A phenylalanine in a surface loop was the most distinctive feature of this site: an exposed aromatic ring, with acidic residues close by and a helix carrying both greasy and charged side chains alongside. It belonged to a nucleotidyltransferase domain-containing protein from *Cereibacter sphaeroides*, and the binder was a nanobody. Every structure and every binding effect described here was computed, not measured in a laboratory.

Target sequence: QPGEDVTRMERILGERIARRKALLDRAADRVRQVARTKGVEVRFFGSYADGFLDAESDLDVLVMGNLDSQVREDIFSALERATADLDVVLDLIEAQRAPHLVEGSIP

Starting nanobody: EVQLVESGGGLVQAGGSLRLSCAASGRTLSILAMGWFRQAPGKERTFVARIDWIGGSTYYADSVKGRFTISRDNAKNTVYLQMNSLKPEDTAIYYCAANVIISDNSMERYWGQGTQVTVSS

The two are predicted to dock like this:
């Protein structure tokens, strides 16, 4: 029955997106904790920030500040370790290398 | 395949208003969300506003909060963007976006071709 199939698909896909959002929220919280410990600001962009999620959305992270390469590697490694047990891909970008992403990002 | 058709763009003086529309058509089982992005010359496409189809929750970029209002007409599969108190920095091509359920438990994001909004000082 077409109408019943659409309603079932809406429920299934909606539940998958809700689970993905919950996972991304947990990853974002861990990212924020690492940022606090390292003394840097992070922001989020992409589908997590705009809310146009799908079931496989990544977490796009903008690391603020003017980072030298050693500090950058320390921060990026800590972020990846903090979320390594979650099935989330982090896309880590330095804001100084992509300042156009700051507009529209969220804390 | 889903098609998004934007309309309502144009030239307006600063402080003025415009209303954009975007109608979704084609093979779609359901819409999950629709919204708007914009791209100014030489810049990346950025989020403007989104409305969730179920529940009707709305979300806005900080730069447009209080000035822009997103709304929908479920019967027409259409989303609207009411843009008030327009500023020159709102000048951009505005793109409609939709997350749509397609057959077989799949969802896809579709984009319109864009409509130009130009705000003169």
């Amino acid at each position: 029955q077409p109408g019943e199939d659409v309603t079932r698909m809406e429920r299934i896909l909606g539940e998958r997106i809700a689970r993905r959002k919950a996972l991304l929220d947990r990853a974002a919280d861990r990212v924020r904790q690492v940022a606090r410990t390292k003394g840097v600001e992070v922001r989020f962009f992409g589908s997590y920030a705009d809310g146009f999620l799908d079931a496989e959305s990544d977490l796009d992270v903008l690391v603020m500040g003017n980072l030298d390469s050693q500090v950058r590697e320390d921060i990026f490694s800590a972020l990846e370790r903090a979320t390594a047990d979650l099935d989330v891909v982090l896309d880590l970008i330095e804001a100084q290398r992509a300042p156009h992403l700051v507009e529209g990002s969220i804390p | 395949e889903v098609q998004l058709v934007e309309s309502g763009g144009g030239l307006v003086q600063a402080g003025g208003s415009l209303r954009l529309s975007c109608a979704a058509s084609g093979r779609t089982l359901s819409i999950l969300a629709m919204g708007w992005f914009r791209q100014a010359p030489g810049k990346e496409r950025t989020f403007v506003a989104r409305i969730d189809w179920i529940g009707g929750s709305t979300y806005y970029a900080d730069s447009v909060k209080g000035r822009f209002t997103i709304s929908r007409d479920n019967a027409k599969n259409t989303v609207y963007l009411q843009m008030n108190s327009l500023k020159p920095e709102d000048t951009a091509i505005y793109y409609c976006a939709a997350n749509v359920i397609i057959s077989d438990n799949s969802m896809e994001r579709y984009w319109g071709q864009g409509t130009q909004v130009t705000v003169s000082s």

Residues were numbered sequentially along each chain. The ring was the target's Phe52, which the nanobody's Ala33, Phe37, Arg50, Asn99 and Arg109 all touched in the starting model. Arg109 also formed a salt bridge with the target's Asp50. On the target's helix, the binder's Ile101 lay against Met9, Glu10 and Leu13, and its Ser30 hydrogen-bonded to Glu10. This design was the first incumbent; it gave way only to a variant predicted to bind more strongly.

In the first round, glutamine in place of Asp104 was predicted to weaken binding, so the incumbent stayed. Asp104, in CDR3, had only grazed the target's Met9, and the variant gave no reliable placement to compare. The swap removed a negative charge, which may have mattered near a helix containing Arg8 and Arg16.

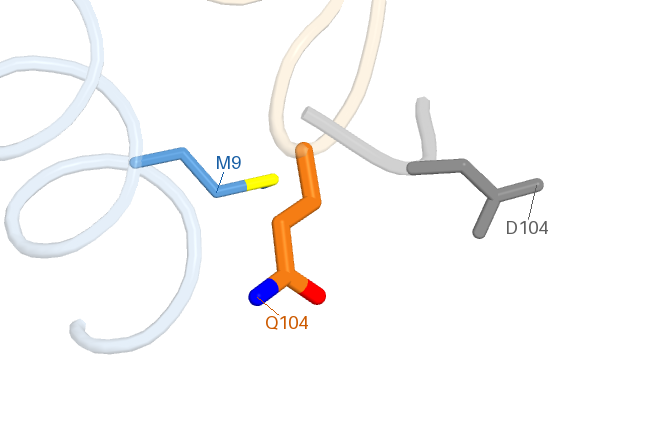
Glutamine in place of the binder's Asp104, near the target's Met9; the old side chain is gray, the new one orange and the target blue. In every panel, a dashed line is a polar contact in that particular model; the text counts only contacts that most of the models share.

The second round put isoleucine in place of Ala33, valine in place of Met34 and tyrosine in place of Arg50; together they were predicted to weaken binding greatly. Arg50 had hydrogen-bonded to the backbone of the target's Asp50 and lain against Gly51 and Phe52, while Ala33 touched Phe52 and Met34 brushed it. No dependable complex emerged. Loss of arginine's positive charge beside Asp50 may have contributed, but the three swaps could not be separated.

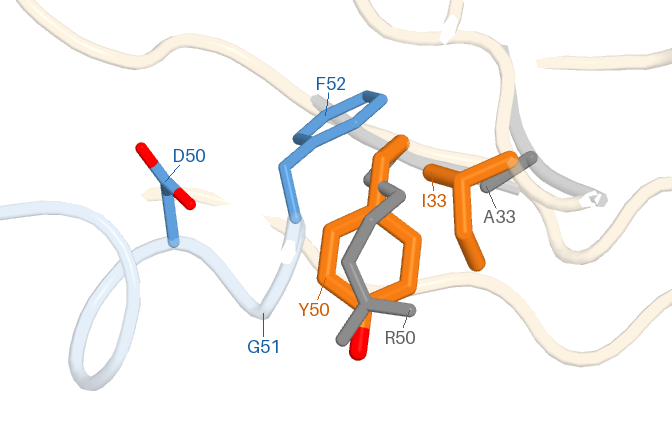
Tyrosine in place of Arg50 and isoleucine in place of Ala33, laid onto the earlier design beside the target's Asp50, Gly51 and Phe52.

Alanine in place of Ser103, the next round's swap, was predicted to weaken binding. This CDR3 serine had made only slight contact with the target's Met9, and the variant's position was uncertain. The lost hydroxyl was the obvious chemical difference, though no contact showed what it had been doing.

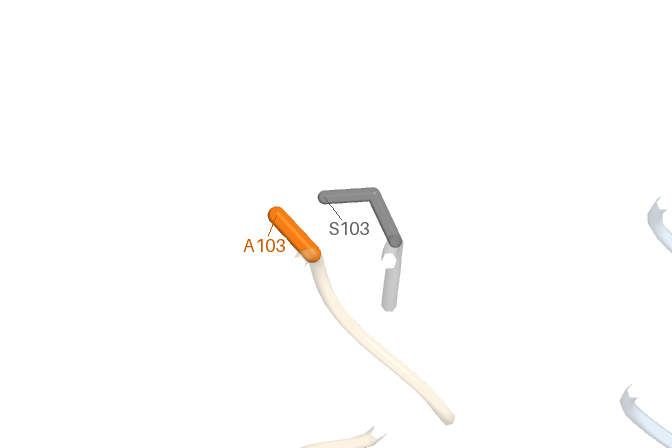
Alanine in place of the binder's Ser103, with no target residue close enough to be drawn.

With isoleucine in place of Ala98, glutamate in place of Asp104 and lysine in place of Asn105, binding was again predicted to weaken. Ala98 had sat lightly by the target's Phe52, Asp104 by Met9, and Asn105 by Met9, Ile12, Leu13 and Arg16. The model did not settle on a new arrangement. Lysine probably fitted poorly near Arg16, since like charges repel, but its share of the loss was unknown.

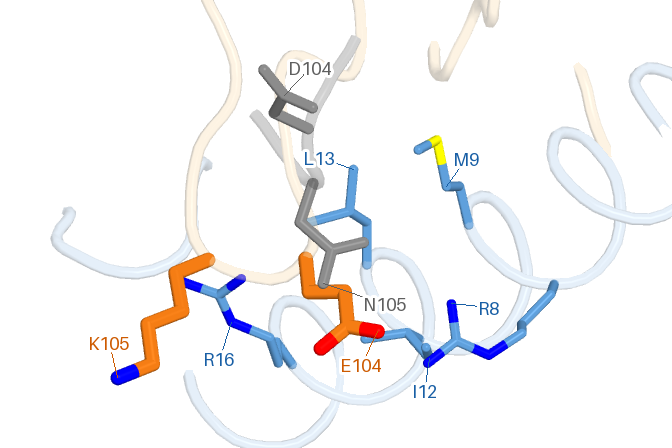
Glutamate in place of Asp104 and lysine in place of Asn105, laid onto the earlier design near the target's Arg8, Met9, Ile12, Leu13 and Arg16.

Glycine in place of Ala98 and valine in place of Asn99 were tried together in the following round, and were predicted to weaken binding. Asn99 had rested on the target's Phe52 and hydrogen-bonded to the backbone of Leu53; Ala98 was a minor neighbour of the ring. The new contacts could not be read with confidence. Valine's side chain cannot hydrogen-bond, a likely but unproven part of the cost.

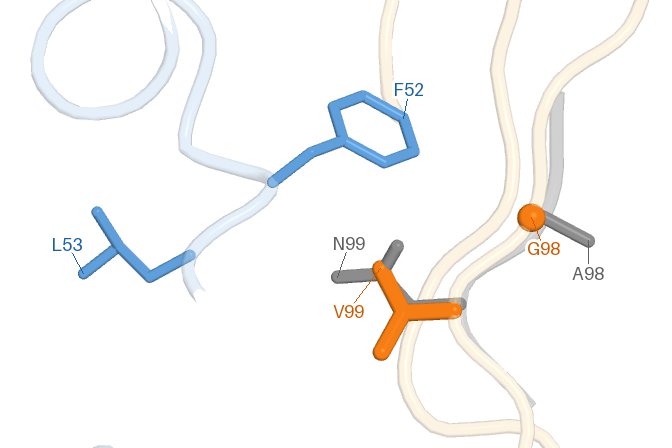
Valine in place of Asn99 and glycine in place of Ala98, beside the target's Phe52 and Leu53.

Another pair followed: aspartate in place of Asn99 and glycine in place of Asn105. It was predicted to weaken binding greatly. The same Asn99 contacts with the target's Phe52 and Leu53 were at stake, along with Asn105's light touches on the helix, and again no trustworthy interface formed. Aspartate brought a negative charge towards a stretch already holding the target's Asp50 and Asp54, which may have been unfavorable.

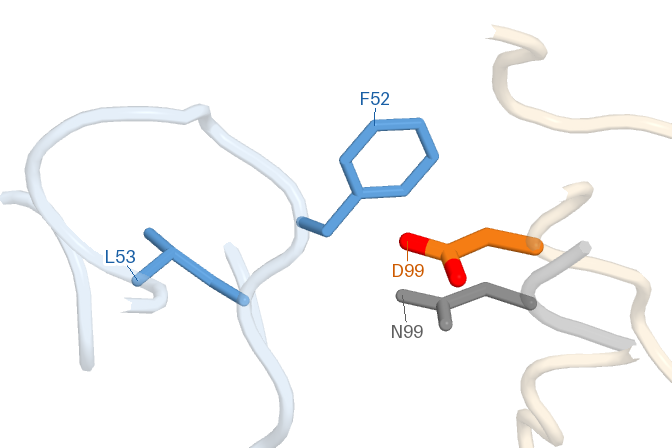
Aspartate in place of the binder's Asn99, beside the target's Phe52 and Leu53.

The next round combined aspartate in place of Ser30, glycine in place of Ser106 and tyrosine in place of Met107, and binding was predicted to weaken greatly. Ser30 had hydrogen-bonded to the target's Glu10, Ser106 had skimmed Leu13, and Met107 had lain against Ile17 and Asp54. The variant had no well-defined seat on the target. Aspartate facing Glu10 would have set two negative charges together, a plausible contributor among three.

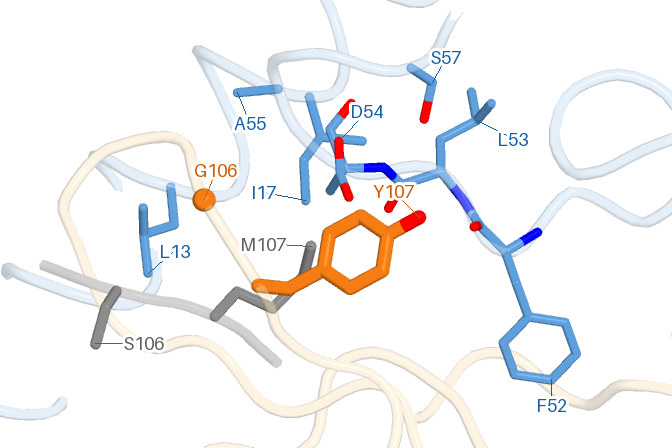
Tyrosine in place of Met107 and glycine in place of Ser106, laid onto the earlier design near the target's Leu13, Ile17, Phe52, Leu53, Asp54, Ala55 and Ser57.

Valine in place of Ala33 and valine in place of Ile101, made together, were predicted to strengthen binding, and this variant became the incumbent. Val33 kept the contact with the target's Phe52, while Val101 held Met9 and Leu13 but gave up Glu10. Elsewhere, the binder's Thr28 reached Val6, Asp104 reached Ile12 and Met107 reached Leu13. A larger nonpolar side chain against Phe52 may have helped, though neither swap was tested alone.

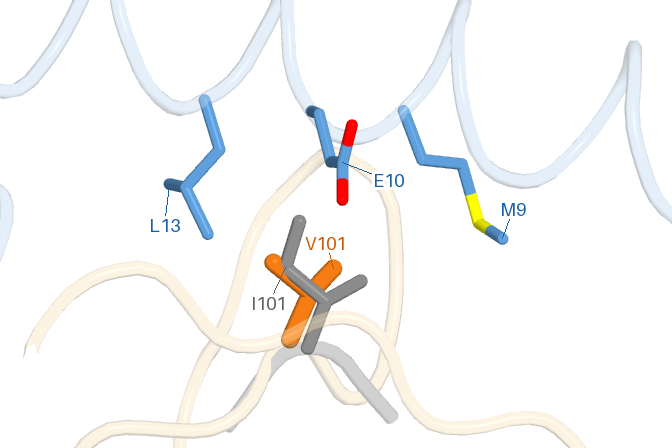
Valine in place of the binder's Ile101, near the target's Met9, Glu10 and Leu13.

Alanine in place of Ser106 was predicted to leave binding essentially unchanged, and the incumbent was kept. The residue still only skimmed the target's Leu13. The binder's Asp104 lost its contact with Ile12 and Asn105 its hydrogen bond to Arg16, so neither contact seemed decisive in this setting.

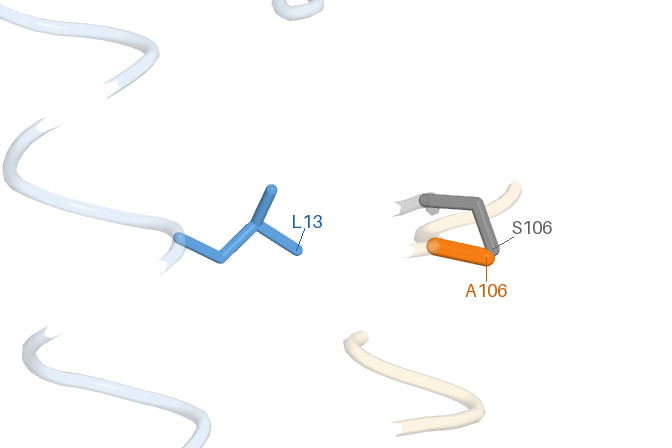
Alanine in place of the binder's Ser106, near the target's Leu13.

A single swap came next, tyrosine in place of Val33, and it was predicted to weaken binding greatly. Val33 had rested against the target's Phe52; with tyrosine, the model lost any firm placement. The new side chain was much bulkier and carried a polar hydroxyl, so it was probably too large for this spot.

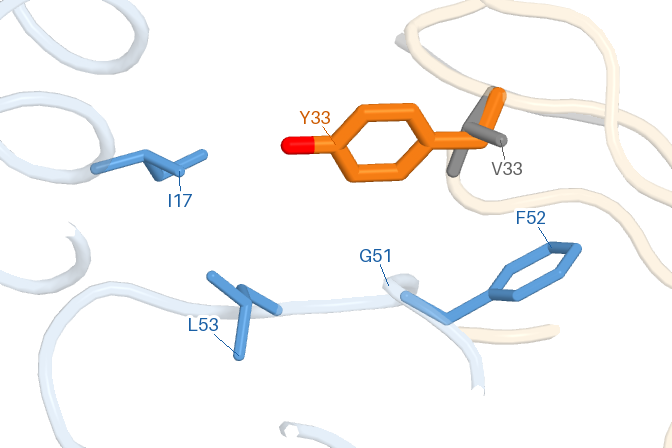
Tyrosine in place of the binder's Val33, near the target's Ile17, Gly51, Phe52 and Leu53.

Arginine then replaced Gly35, Ser103 and Asn105 in one variant, which was predicted to weaken binding greatly. Gly35 had sat close to the target's Phe52, Ser103 had lightly touched Met9 and Leu13, and Asn105 had hydrogen-bonded to Arg16. No clear interface remained. Three bulky positive charges, one of them beside Arg16, were a likely burden, but their effects could not be divided.

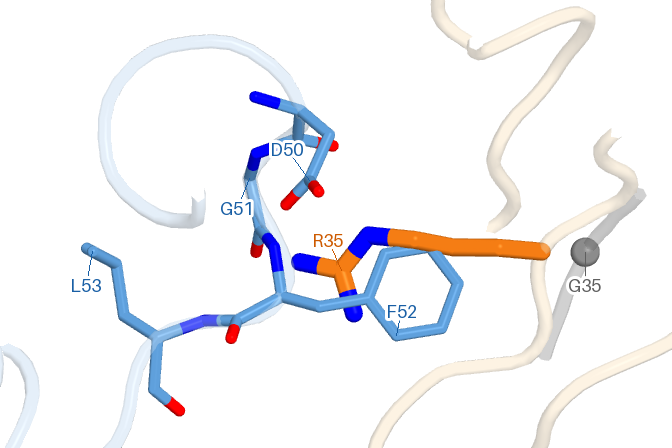
Arginine in place of Gly35, laid onto the earlier design near the target's Asp50, Gly51, Phe52 and Leu53.

Isoleucine in place of Leu32, serine in place of Gly35 and threonine in place of Asn99 were likewise predicted to weaken binding greatly. Leu32 had lain against the target's Leu13, Gly35 close to Phe52, and Asn99 on Phe52 with a hydrogen bond to the backbone of Leu53. The resulting model was too uncertain to compare. Threonine's shorter side chain may have served Asn99's role less well, but the other swaps obscured its effect.

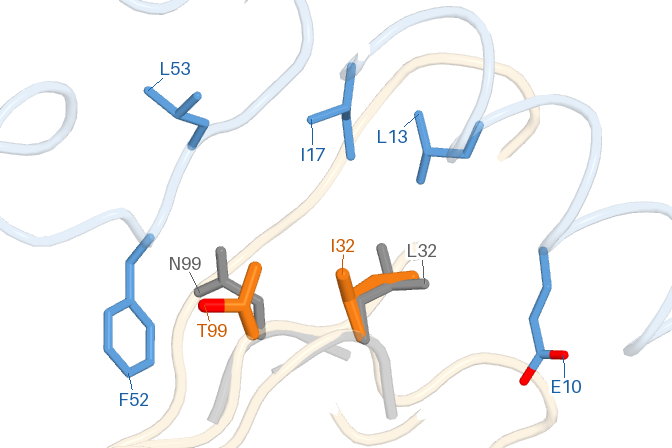
Threonine in place of Asn99 and isoleucine in place of Leu32, laid onto the earlier design near the target's Glu10, Leu13, Ile17, Phe52 and Leu53.

The next variant carried glycine in place of Ser30, serine in place of Arg50 and histidine in place of Tyr59. It was predicted to strengthen binding greatly and became the incumbent. Gly30 gave up the hydrogen bond to the target's Glu10, while Ser50 kept the one to the backbone of Asp50 and His59 newly touched Gly51. The binder's Leu29 gained Val6, Ala61 gained Gly104, and Asp62 formed a salt bridge with Arg43. Asn99's hydrogen bond to Leu53 disappeared, as did Thr28's contact with Val6 and Phe47's with Phe52. The new salt bridge may have helped offset these losses; no single swap could be credited.

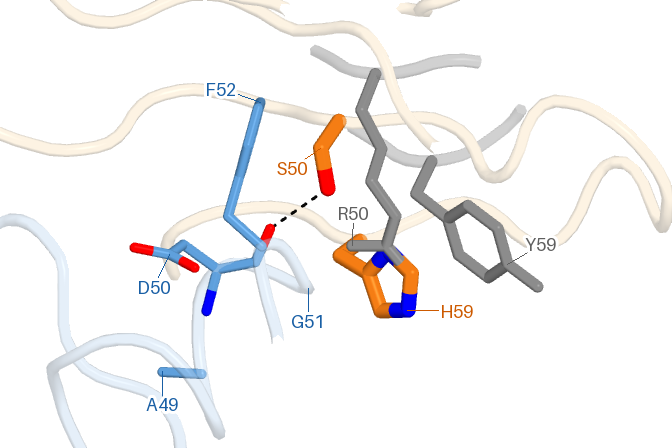
Serine in place of Arg50 and histidine in place of Tyr59, near the target's Ala49, Asp50, Gly51 and Phe52.

Serine in place of Gly30, glycine in place of Ile31 and tyrosine in place of Asp104 were predicted to weaken binding greatly. Ser30 regained its hydrogen bond to the target's Glu10, and Tyr104 touched Met9 and Ile12 and hydrogen-bonded to Arg8, with its backbone bonding to Arg16. The binder's Leu29 lost Val6, but that alone did not account for so large a drop amid several gains.

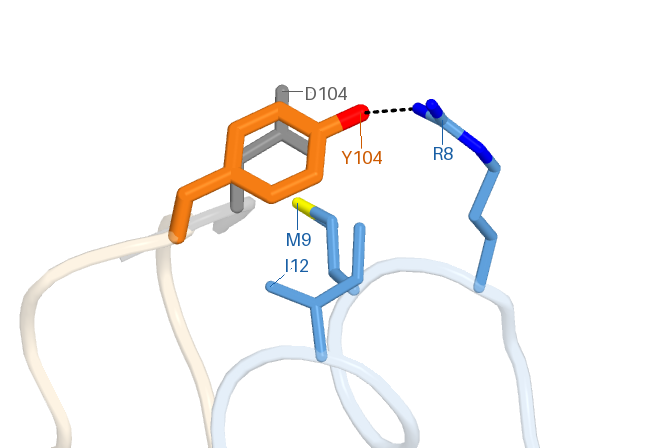
Tyrosine in place of the binder's Asp104, near the target's Arg8, Met9 and Ile12.

Threonine in place of Ser103 was predicted to strengthen binding and was carried forward as the incumbent. Its light contacts with the target's Met9 and Leu13 were the same as serine's, so they did not explain the gain. Threonine did retain the hydroxyl that alanine had lacked.

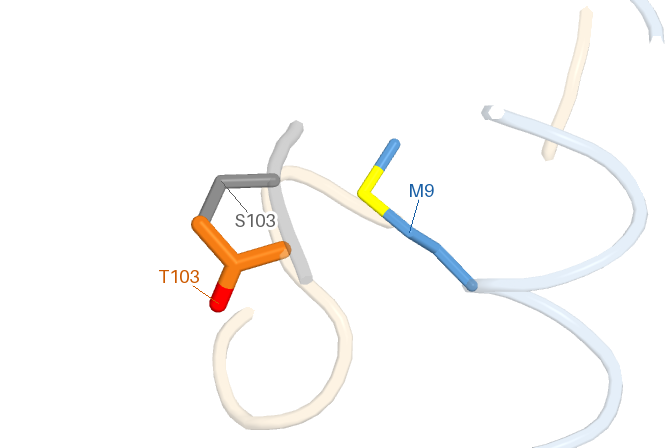
Threonine in place of the binder's Ser103, near the target's Met9.

Lysine in place of Arg109 was also predicted to strengthen binding, and it joined the incumbent. Before the swap, Arg109 had touched the target's Phe52 but no longer bridged to Asp50; lysine preserved both the Phe52 contact and the positive charge. The binder's Asp62 also came to lie against Arg43, perhaps adding to the gain.

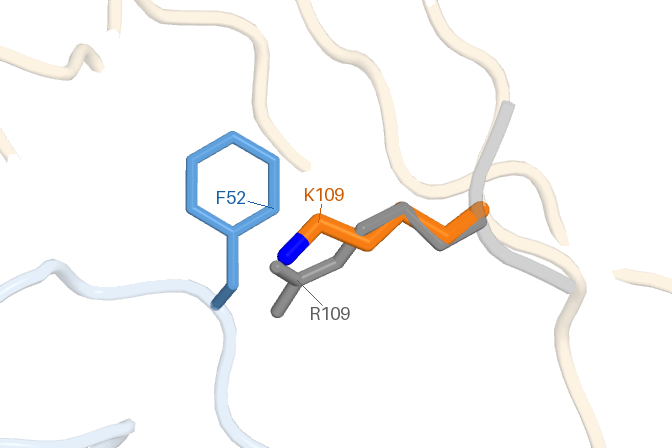
Lysine in place of the binder's Arg109, beside the target's Phe52.

Valine in place of Met34, now tested alone, was predicted to weaken binding greatly. Both side chains made the same slight contact with the target's Phe52, and nothing else in the interface changed. The contacts offered no explanation.

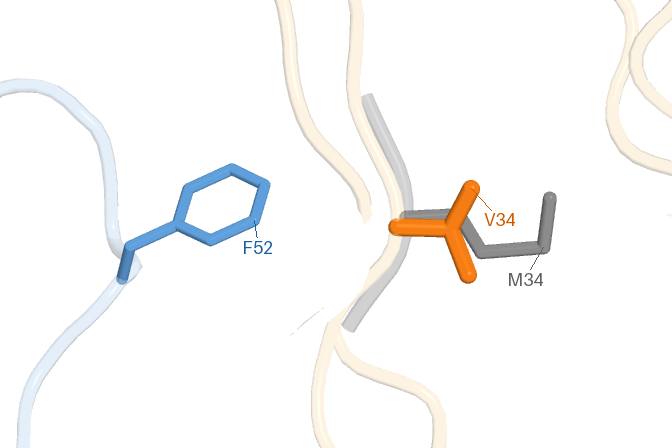
Valine in place of the binder's Met34, near the target's Phe52.

Valine in place of Leu32 was predicted to weaken binding greatly, leaving the incumbent in place. Leu32 had lightly touched the target's Glu10, Leu13 and Ile17, whereas the shorter valine held no steady contact. The binder's Asp62 also lost its packing against Arg43 and Asp104 its contact with Ile12. Reduced reach was the likeliest reason.

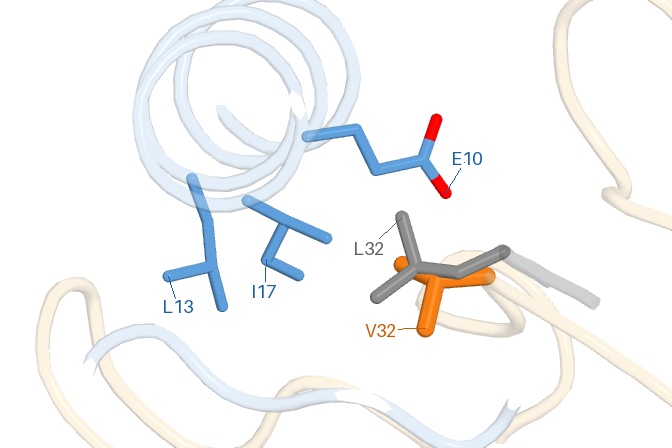
Valine in place of the binder's Leu32, near the target's Glu10, Leu13 and Ile17.

The overall best was therefore the variant completed by lysine at position 109, predicted to bind far more strongly than the starting nanobody.

Final nanobody: EVQLVESGGGLVQAGGSLRLSCAASGRTLGILVMGWFRQAPGKERTFVASIDWIGGSTHYADSVKGRFTISRDNAKNTVYLQMNSLKPEDTAIYYCAANVVITDNSMEKYWGQGTQVTVSS

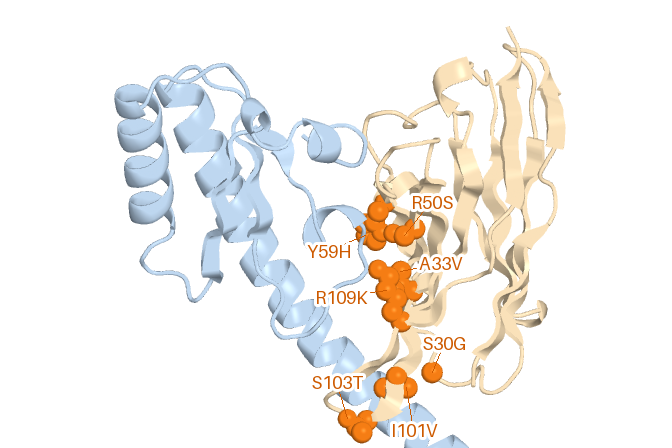
The whole final complex, with the target pale blue, the binder pale orange and the side chains that differ from the start shown as orange spheres.

For this target, the predictions favored a nanobody that surrounded Phe52 with fitted, mostly modest side chains: valine at 33, Phe37, serine at 50, Asn99 and lysine at 109. Tyrosine at 33 was clearly disfavored, and every replacement of Asn99 fared badly, though always in company. Along the helix, Leu29 met Val6, Val101 met Met9 and Glu10, and Met107 met Leu13 and Asp54, which called for nonpolar side chains. Leu32 and Met34 were best left alone, the latter for reasons the contacts did not reveal. At the far edge, an acidic Asp62 suited the target's Arg43. Position 103 favored a small hydroxyl side chain, threonine over serine. Aspartate at 104 and asparagine at 105 outlasted all their replacements, although only glutamine at 104 was tested alone. The predictions advised against extra positive charge near Arg16, extra negative charge near Glu10, and bulk close to Phe52; the two charge warnings rested on combined swaps and remained tentative.